Reshaping a helical minibinder against an oxidoreductase domain

The binder covers a patch of helix, strand and loop on a pyruvate/ketoisovalerate oxidoreductase catalytic domain-containing protein from Bacillota. Aromatic side chains and a methionine make up much of this surface, with charged residues alongside. All structures and binding changes here come from computational modelling, not measurement.

Target sequence: MTMLEEIIIAGFGGQGVMSMGQLLAYAGMFEDKHVSWLPSYGPEQRGGTANCAVVISHDLIGSPLVSRASTAMVLNNPSFEKFEPMVKAGGLLIVDTSLVTLDSTRDDITIIKINATELAIELGNKRIANMILIGAFLEQSKILGMESIMESLKKVLSPEKHHLLEVNHKALLKGTVLVQKQVGFTG

Starting binder, 67 residues: NRRRKIRREARIYQLELQILQHEIKYLKELQKNSKEGSKEIDKELKKVEKEYKEVMKEYEKFLKENQ

The two are predicted to dock like this:
């Protein structure tokens, strides 16, 4: 009953990091959870580092700051270096291996590696790679439903991009299937 | 429960306004610290400020309609 998810999403500016965080935040709101969303930009302007913290909880949130993450989603090598150590024991690290060349040596967390950019290109739009990562997160964590994410996506996408809802849904589903296959193959 | 749904929708408006406020704050910091790239920043800031005003207007309408 005391659900608390402390999520870090990090990469370079322009990689959709802020949008990924907004997507999760709205979805949490649509499910009547307590949510905070806290963005951060690096000292390099638009092209610099970007991250956001999303806290989703059944209880009131005392601080939007995340010092130990239940989940980190990392989209470049600098973010991997900074945030992989911040994942709690028993937590989740999601890595886009199209963009990250580093490997974790942690044996106390779940690590999901997805070649998300190549898969997104297969689906017709490399900009939906983030949805494949989000789909993997949804399946592994089970904290948010697909229906809430799709409703959230309508808020995050500008109206002229609503024609992309279907391909984003396919990307989300691709992410869920990849996790399901990994769980079924470990036994 | 109609009142719970109204409160939830109000919180969603508040989150959207919070997001836009953070974007405005960030763009104003970039604008203040930028020496020569300010035209692109100025355009984006105007766009986000317009969006903030439109969402605030929608929120105020929502509150009136659900008094």
């Amino acid at each position: 009953m005391t659900m608390l998810e402390e999520i870090i999403i990090a990469g370079f500016g322009g990689q959709g990091v802020m949008s990924m965080g907004q997507l999760l935040a709205y979805a949490g709101m649509f499910e009547d959870k307590h949510v905070s969303w806290l963005p951060s930009y690096g000292p390099e302007q638009r092209g610099g580092t970007a991250n956001c913290a999303v806290v989703i909880s059944h209880d009131l949130i005392g601080s939007p700051l995340v010092s130990r993450a239940s989940t980190a989603m990392v989209l470049n090598n600098p973010s991997f270096e900074k945030f992989e150590p911040m994942v709690k024991a028993g937590g989740l690290l999601i890595v886009d291996t199209s963009l990250v060349t580093l490997d974790s040596t942690r044996d106390d967390i779940t690590i999901i590696k997805i070649n998300a950019t190549e898969l997104a290109i297969e689906l017709g739009n490399k900009r939906i790679a983030n949805m494949i990562l989000i789909g993997a997160f949804l399946e592994q964590s089970k904290i948010l439903g697909m229906e809430s994410i799709m409703e959230s996506l309508k808020k995050v996408l500008s109206p002229e991009k609503h024609h992309l809802l279907e391909v984003n849904h396919k990307a989300l589903l691709k992410g869920t299937v990849l996790v399901q296959k990994q769980v079924g193959f470990t036994g | 429960n109609r009142r719970r749904k109204i409160r939830r929708e109000a919180r969603i408006y508040q989150l959207e306004l919070q997001i836009l406020q953070h974007e405005i704050k960030y763009l104003k910091e970039l604008q203040k610290n930028s020496k020569e790239g300010s035209k692109e920043i100025d355009k984006e800031l105007k766009k986000v400020e317009k969006e903030y005003k439109e969402v605030m207007k929608e929120y105020e309408k929502f509150l009136k309609e659900n008094q």

The binder docks through its first helix. Its Ile12, Leu15 and Ile19 cover a target region that includes Tyr26, Met29, Phe30 and Trp37, while its Arg8 and Glu16 form salt bridges with target Asp32 and Lys155. Each round alters the parent, meaning the best design so far, and substitutions always refer to the binder.

Round 1. Following Y26E, the target is predicted to be bound about as well as by the parent. Binder Tyr26 rests against target Tyr41, and glutamate keeps that contact while adding a hydrogen bond. The new bond may merely offset the lost aromatic ring. The parent stays.

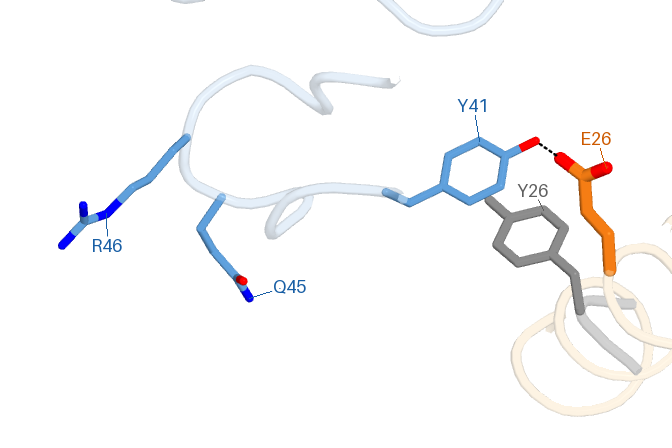
Y26E near target Tyr41, Gln45 and Arg46, with the old side chain gray, the new one orange and target residues blue. Throughout, dashed lines are the polar contacts of just the one model drawn; a bond that most other predictions lack is treated as absent in the text.

Round 2. Should Q18N/I19L/Y26R be adopted, the target is expected to be held more weakly. In the parent, Gln18 hydrogen-bonds to the backbone of target Trp37, and Ile19 lies against target Gln22, Tyr26 and Trp37. Shortening the first or rebranching the second could spoil the fit, as could arginine facing target Tyr41. No reliable binding position emerges to tell these apart, and the variant is dropped.

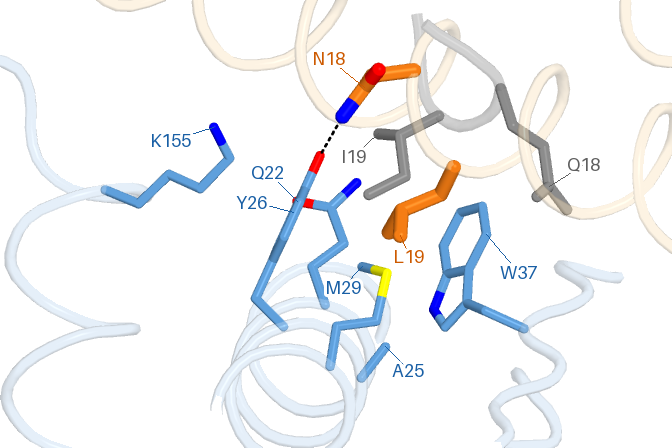
I19L and Q18N with target Gln22, Ala25, Tyr26, Met29, Trp37 and Lys155.

Round 3. In the presence of Y26H/K57A, modelled binding appears enhanced. Histidine preserves the contact with target Tyr41 using a smaller, more polar ring. Position 57, on the binder's second helix, has no lasting target contact either way, though alanine generally favors helices. The contacts do not reveal which substitution helps, and both enter the parent.

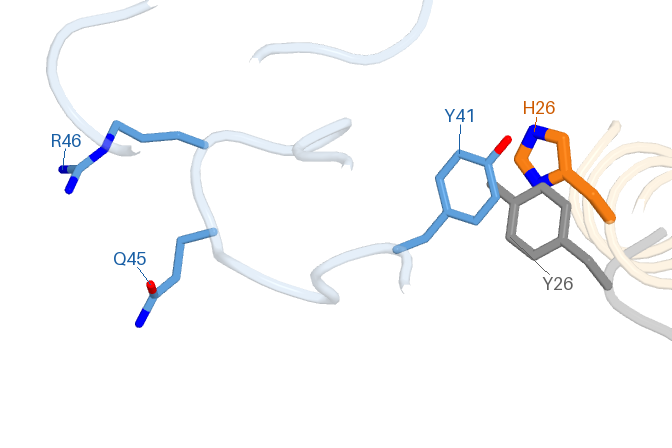
Y26H beside target Tyr41, Gln45 and Arg46.

Round 4. Following R8Y, the target is predicted to be bound far worse than by the parent. Binder Arg8 touches target Met29, hydrogen-bonds to the Phe30 backbone and pairs with Asp32. Tyrosine cannot form that salt bridge, a likely reason why the variant finds no convincing placement. Arg8 stays.

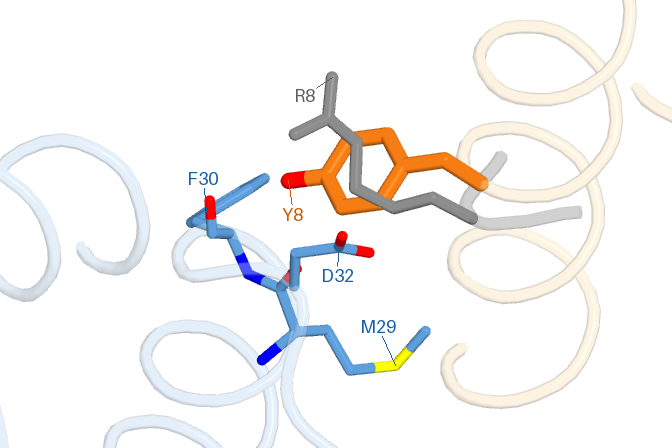
R8Y with target Met29, Phe30 and Asp32.

Round 5. Should K5R/H22V/K43R be adopted, the predicted hold on the target is about equally tight. Binder positions 5 and 43 keep their charge and make no persistent target contact. Valine at 22 retains histidine's contacts with target Trp37 and Pro39 but gives up Tyr41, suggesting that a small nonpolar group suffices here. The parent is unchanged.

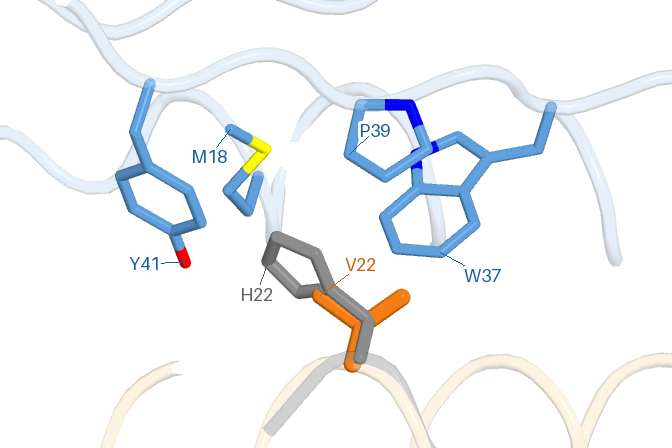
H22V near target Met18, Trp37, Pro39 and Tyr41.

Round 6. With R11Y/I19L present, computed binding appears greatly diminished, and the pair is set aside. Parent Arg11 lies along target Met29, while Ile19 fits among target Gln22, Tyr26 and Trp37. The variant's docking is uncertain. I19L also featured in round 2, which raises the possibility that isoleucine's branching matters, although neither round isolates it.

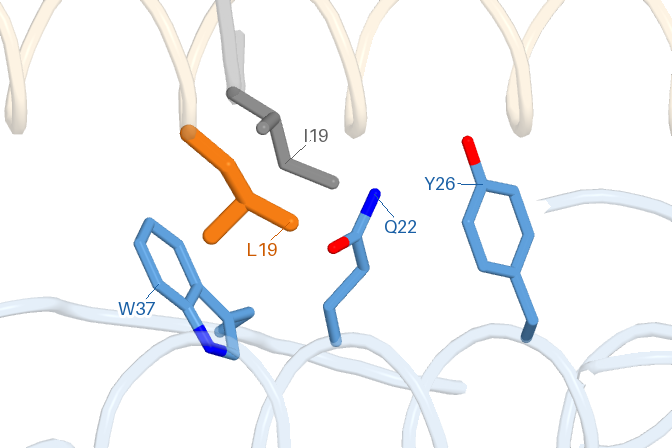
I19L with target Gln22, Tyr26 and Trp37.

Round 7. Following R8H/I12T, the target is expected to be bound much less well. The binder shifts: His8 hydrogen-bonds to target His34 in place of arginine's salt bridge to Asp32, and Thr12 touches target Met29 instead of Tyr26 and Phe30. Binder Leu15 and His22 also lose target Tyr26 and Tyr41, respectively. Removing a charge pair and a hydrophobic anchor together probably lets the helix slip. Neither substitution is kept.

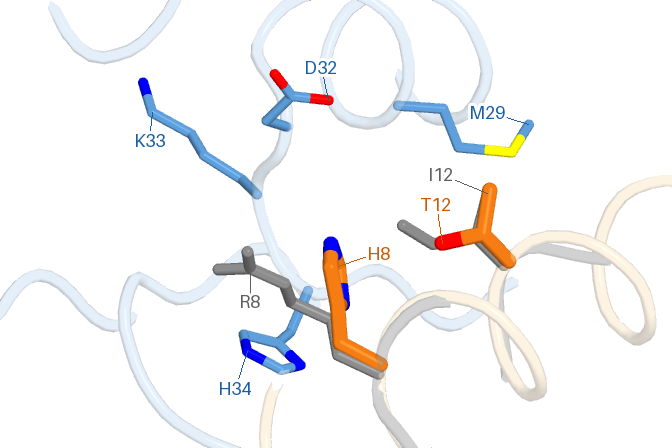
R8H and I12T near target Met29, Asp32, Lys33 and His34, with the parent superposed on the variant's pose.

Round 8. Should E23Q be adopted, the model expects a weaker hold on the target. Both glutamate and glutamine only graze target Gln22. Binder His22 loses target Tyr41, but that happened without evident cost in round 5. The contacts leave this result unexplained, and Glu23 remains.

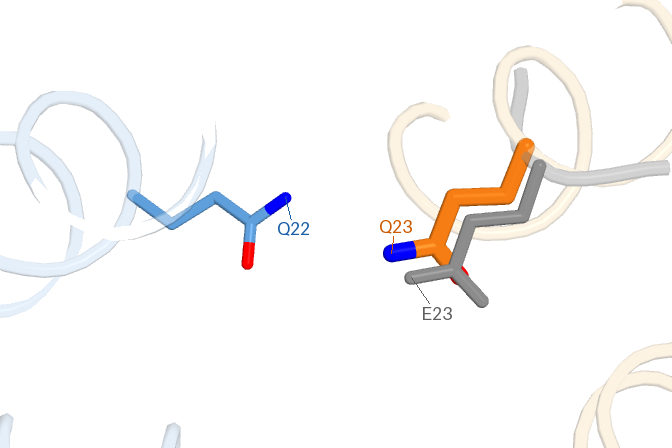
E23Q beside target Gln22.

Round 9. In the presence of R8Q/R11Q/I19V, predicted binding falls sharply. The substitutions remove two positive charges, including the partner of target Asp32, and shorten the side chain facing target Tyr26 and Trp37. Any of these could contribute, and no dependable complex is modelled. The parent stands.

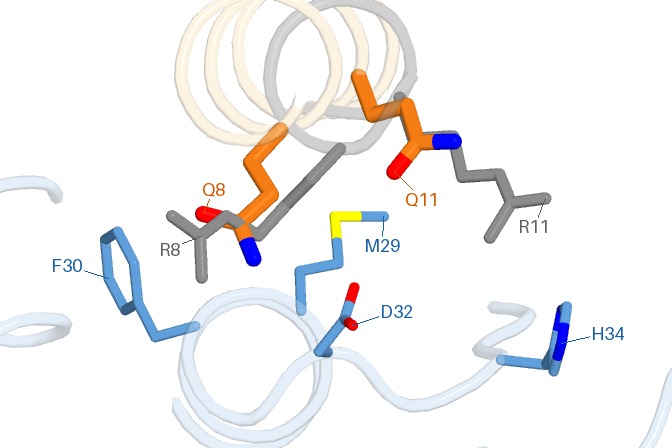
R8Q and R11Q with target Met29, Phe30, Asp32 and His34.

Round 10. Following L15F, the target is predicted to be bound better than by the parent. Leucine contacts target Ala25, Tyr26 and Met29, and phenylalanine keeps these while also reaching Gln22 and Trp37. The larger ring probably fills space that leucine left open between the target's helix and strand. This single substitution is carried forward.

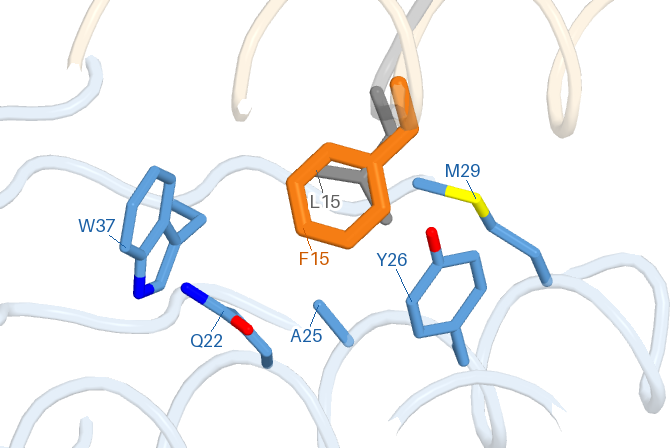
L15F among target Gln22, Ala25, Tyr26, Met29 and Trp37.

Round 11. Should R11Y/H22Y be adopted, the target is expected to be held about as tightly. Binder Tyr11 keeps the contact with target Met29 and adds a hydrogen bond to the Val35 backbone. Binder Tyr22 stays on target Trp37 and Pro39, trading Tyr41 for Leu38. Tyrosine is thus tolerated at 11 in this setting, adding to the suspicion of I19L in round 6. The parent is retained.

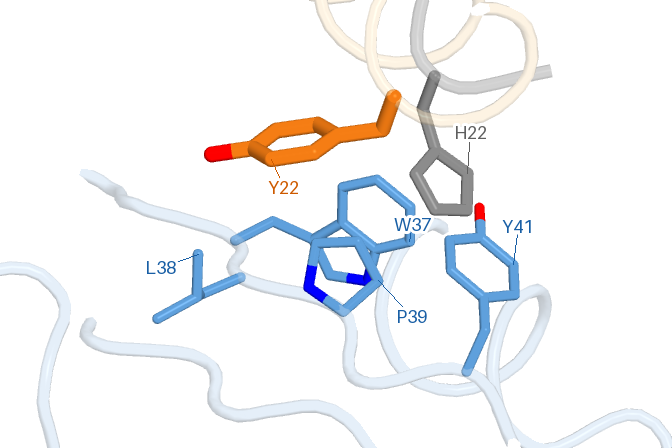
H22Y with target Trp37, Leu38, Pro39 and Tyr41.

Round 12. With R8Y/I12P/H26R in place, modelled binding appears severely diminished, and all three are discarded. R8Y, already costly alone, removes the salt bridge to target Asp32. Proline tends to disrupt helices, and here it replaces an isoleucine covering target Tyr26, Met29 and Phe30. Without a trustworthy placement, the effect of arginine near target Tyr41 cannot be judged.

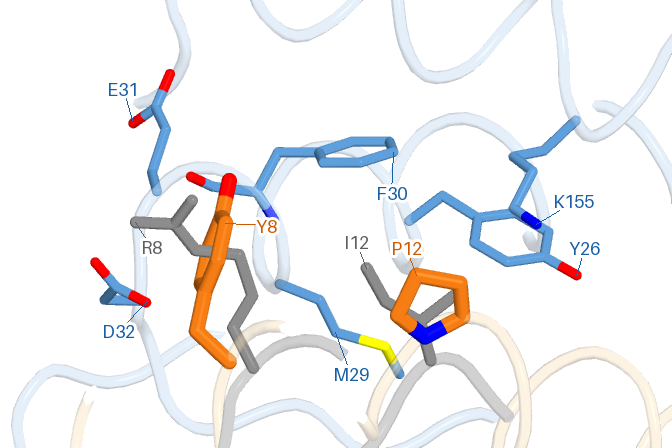
R8Y and I12P, laid onto the parent's pose, with target Tyr26, Met29, Phe30, Glu31, Asp32 and Lys155.

Round 13. Following A10T, predicted binding is about as good as the parent's. Neither residue at binder position 10 engages the target consistently, which probably explains the tolerance. Neighboring Arg11 loses its contact with target Met29 at no apparent cost. Ala10 stays.

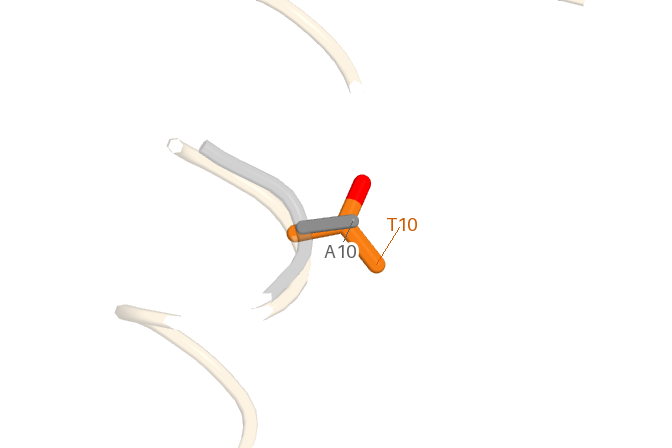
A10T, with no target residue near enough to be drawn.

Round 14. Should R4E/H22Y be adopted, the computed hold on the target hardly changes. Glu4 gives up arginine's contact with target Asp32, while binder Tyr22 contacts target Leu38 and Pro39 but leaves Trp37 and Tyr41. Elsewhere, binder Glu16 gains target Tyr26, and binder Arg11 and Ile12 lose Met29. These shifts may balance out, and the parent is kept.

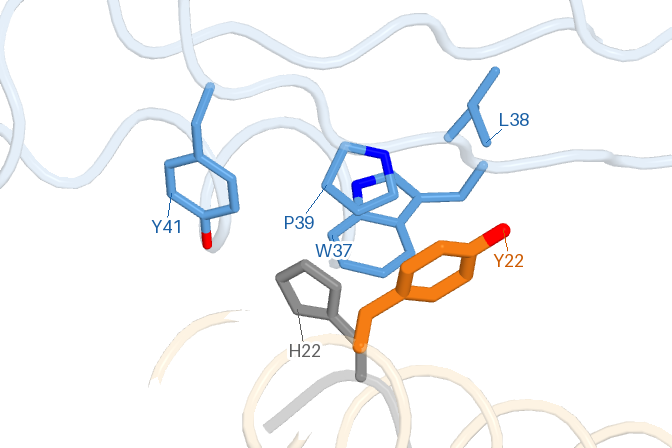
H22Y near target Trp37, Leu38, Pro39 and Tyr41.

Round 15. In the presence of E16D/Q21R/H22V, predicted binding appears enhanced. The shorter Asp16 preserves the salt bridge to target Lys155 and adds a hydrogen bond to target Tyr26. Binder Val22 sits on target Trp37 and Pro39, as in round 5, and position 21 still has no stable target contact. The new bond is a plausible source of the gain, but it is not tested alone. All three join the parent.

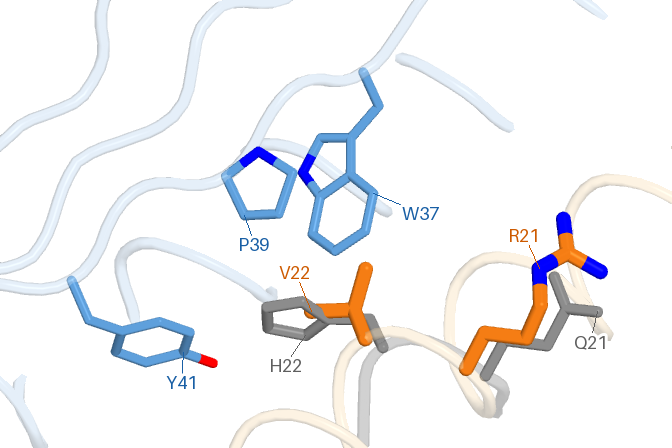
H22V and Q21R with target Trp37, Pro39 and Tyr41.

Round 16. Following N33Q, the target is expected to be bound about as well as before. Neither amide holds a contact with the target, so the extra length probably matters little. Binder Arg8 loses its packing against target Met29 and Phe30 without an evident penalty. Asn33 remains.

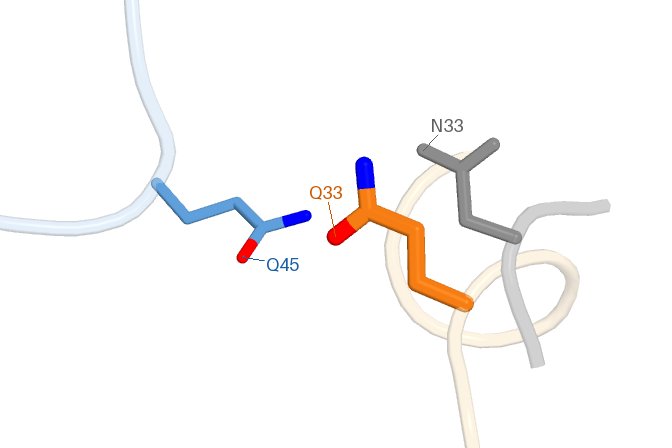
N33Q with target Gln45.

Round 17. Should R11S be adopted, the target is predicted to be held far more weakly. In this parent, Arg11 lies against target Met29 and hydrogen-bonds to the Val35 backbone, whereas serine only brushes Met29. Tyrosine made both contacts in round 11, so reach seems more important than charge. Arg11 stays.

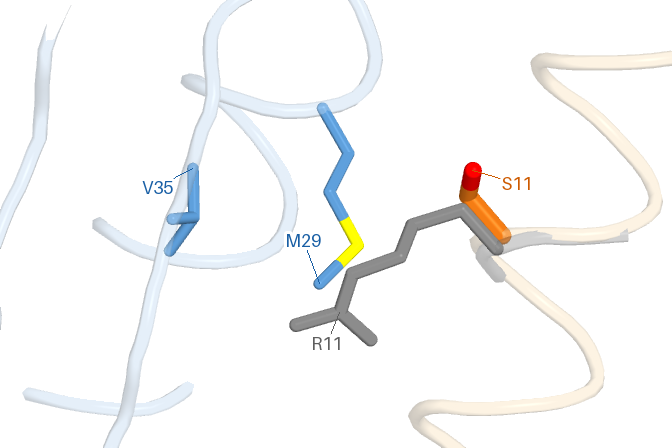
R11S beside target Met29 and Val35.

The best design comes from round 15 and carries L15F/E16D/Q21R/H22V/Y26H/K57A. It is predicted to bind far better than the starting binder, with a confidently modelled interface.

Final binder: NRRRKIRREARIYQFDLQILRVEIKHLKELQKNSKEGSKEIDKELKKVEKEYKEVMAEYEKFLKENQ

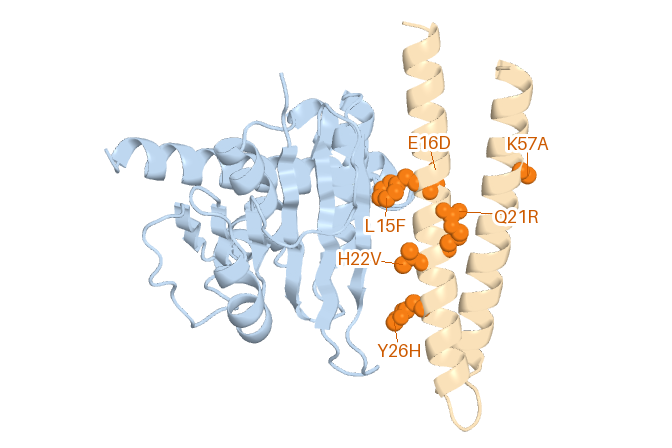
The final complex, with the target pale blue, the binder pale orange and side chains that differ from the start as orange spheres.

For this target, the predictions favor a helix with a hydrophobic center. Phe15 spans the space from target Tyr26 and Met29 to Trp37, flanked by Ile12 on target Phe30 and Ile19 on target Gln22 and Tyr26. Around that center, they favor Arg8 paired with target Asp32, a long hydrogen-bonding side chain at 11 reaching the target Val35 backbone, and an acid at 16 facing target Lys155. Binder Gln18 supplies a hydrogen bond to the target Trp37 backbone. Position 22 is more permissive, accepting histidine, valine or tyrosine over target Pro39, and the best design sets His26 against target Tyr41.

The predictions argue against tyrosine at 8, serine at 11 and, for unclear reasons, glutamine at 23. Every variant that replaces Arg8, Ile12, Gln18 or Ile19, or puts arginine at 26, also fares worse, though nearly all carry several substitutions, so the individual costs remain uncertain.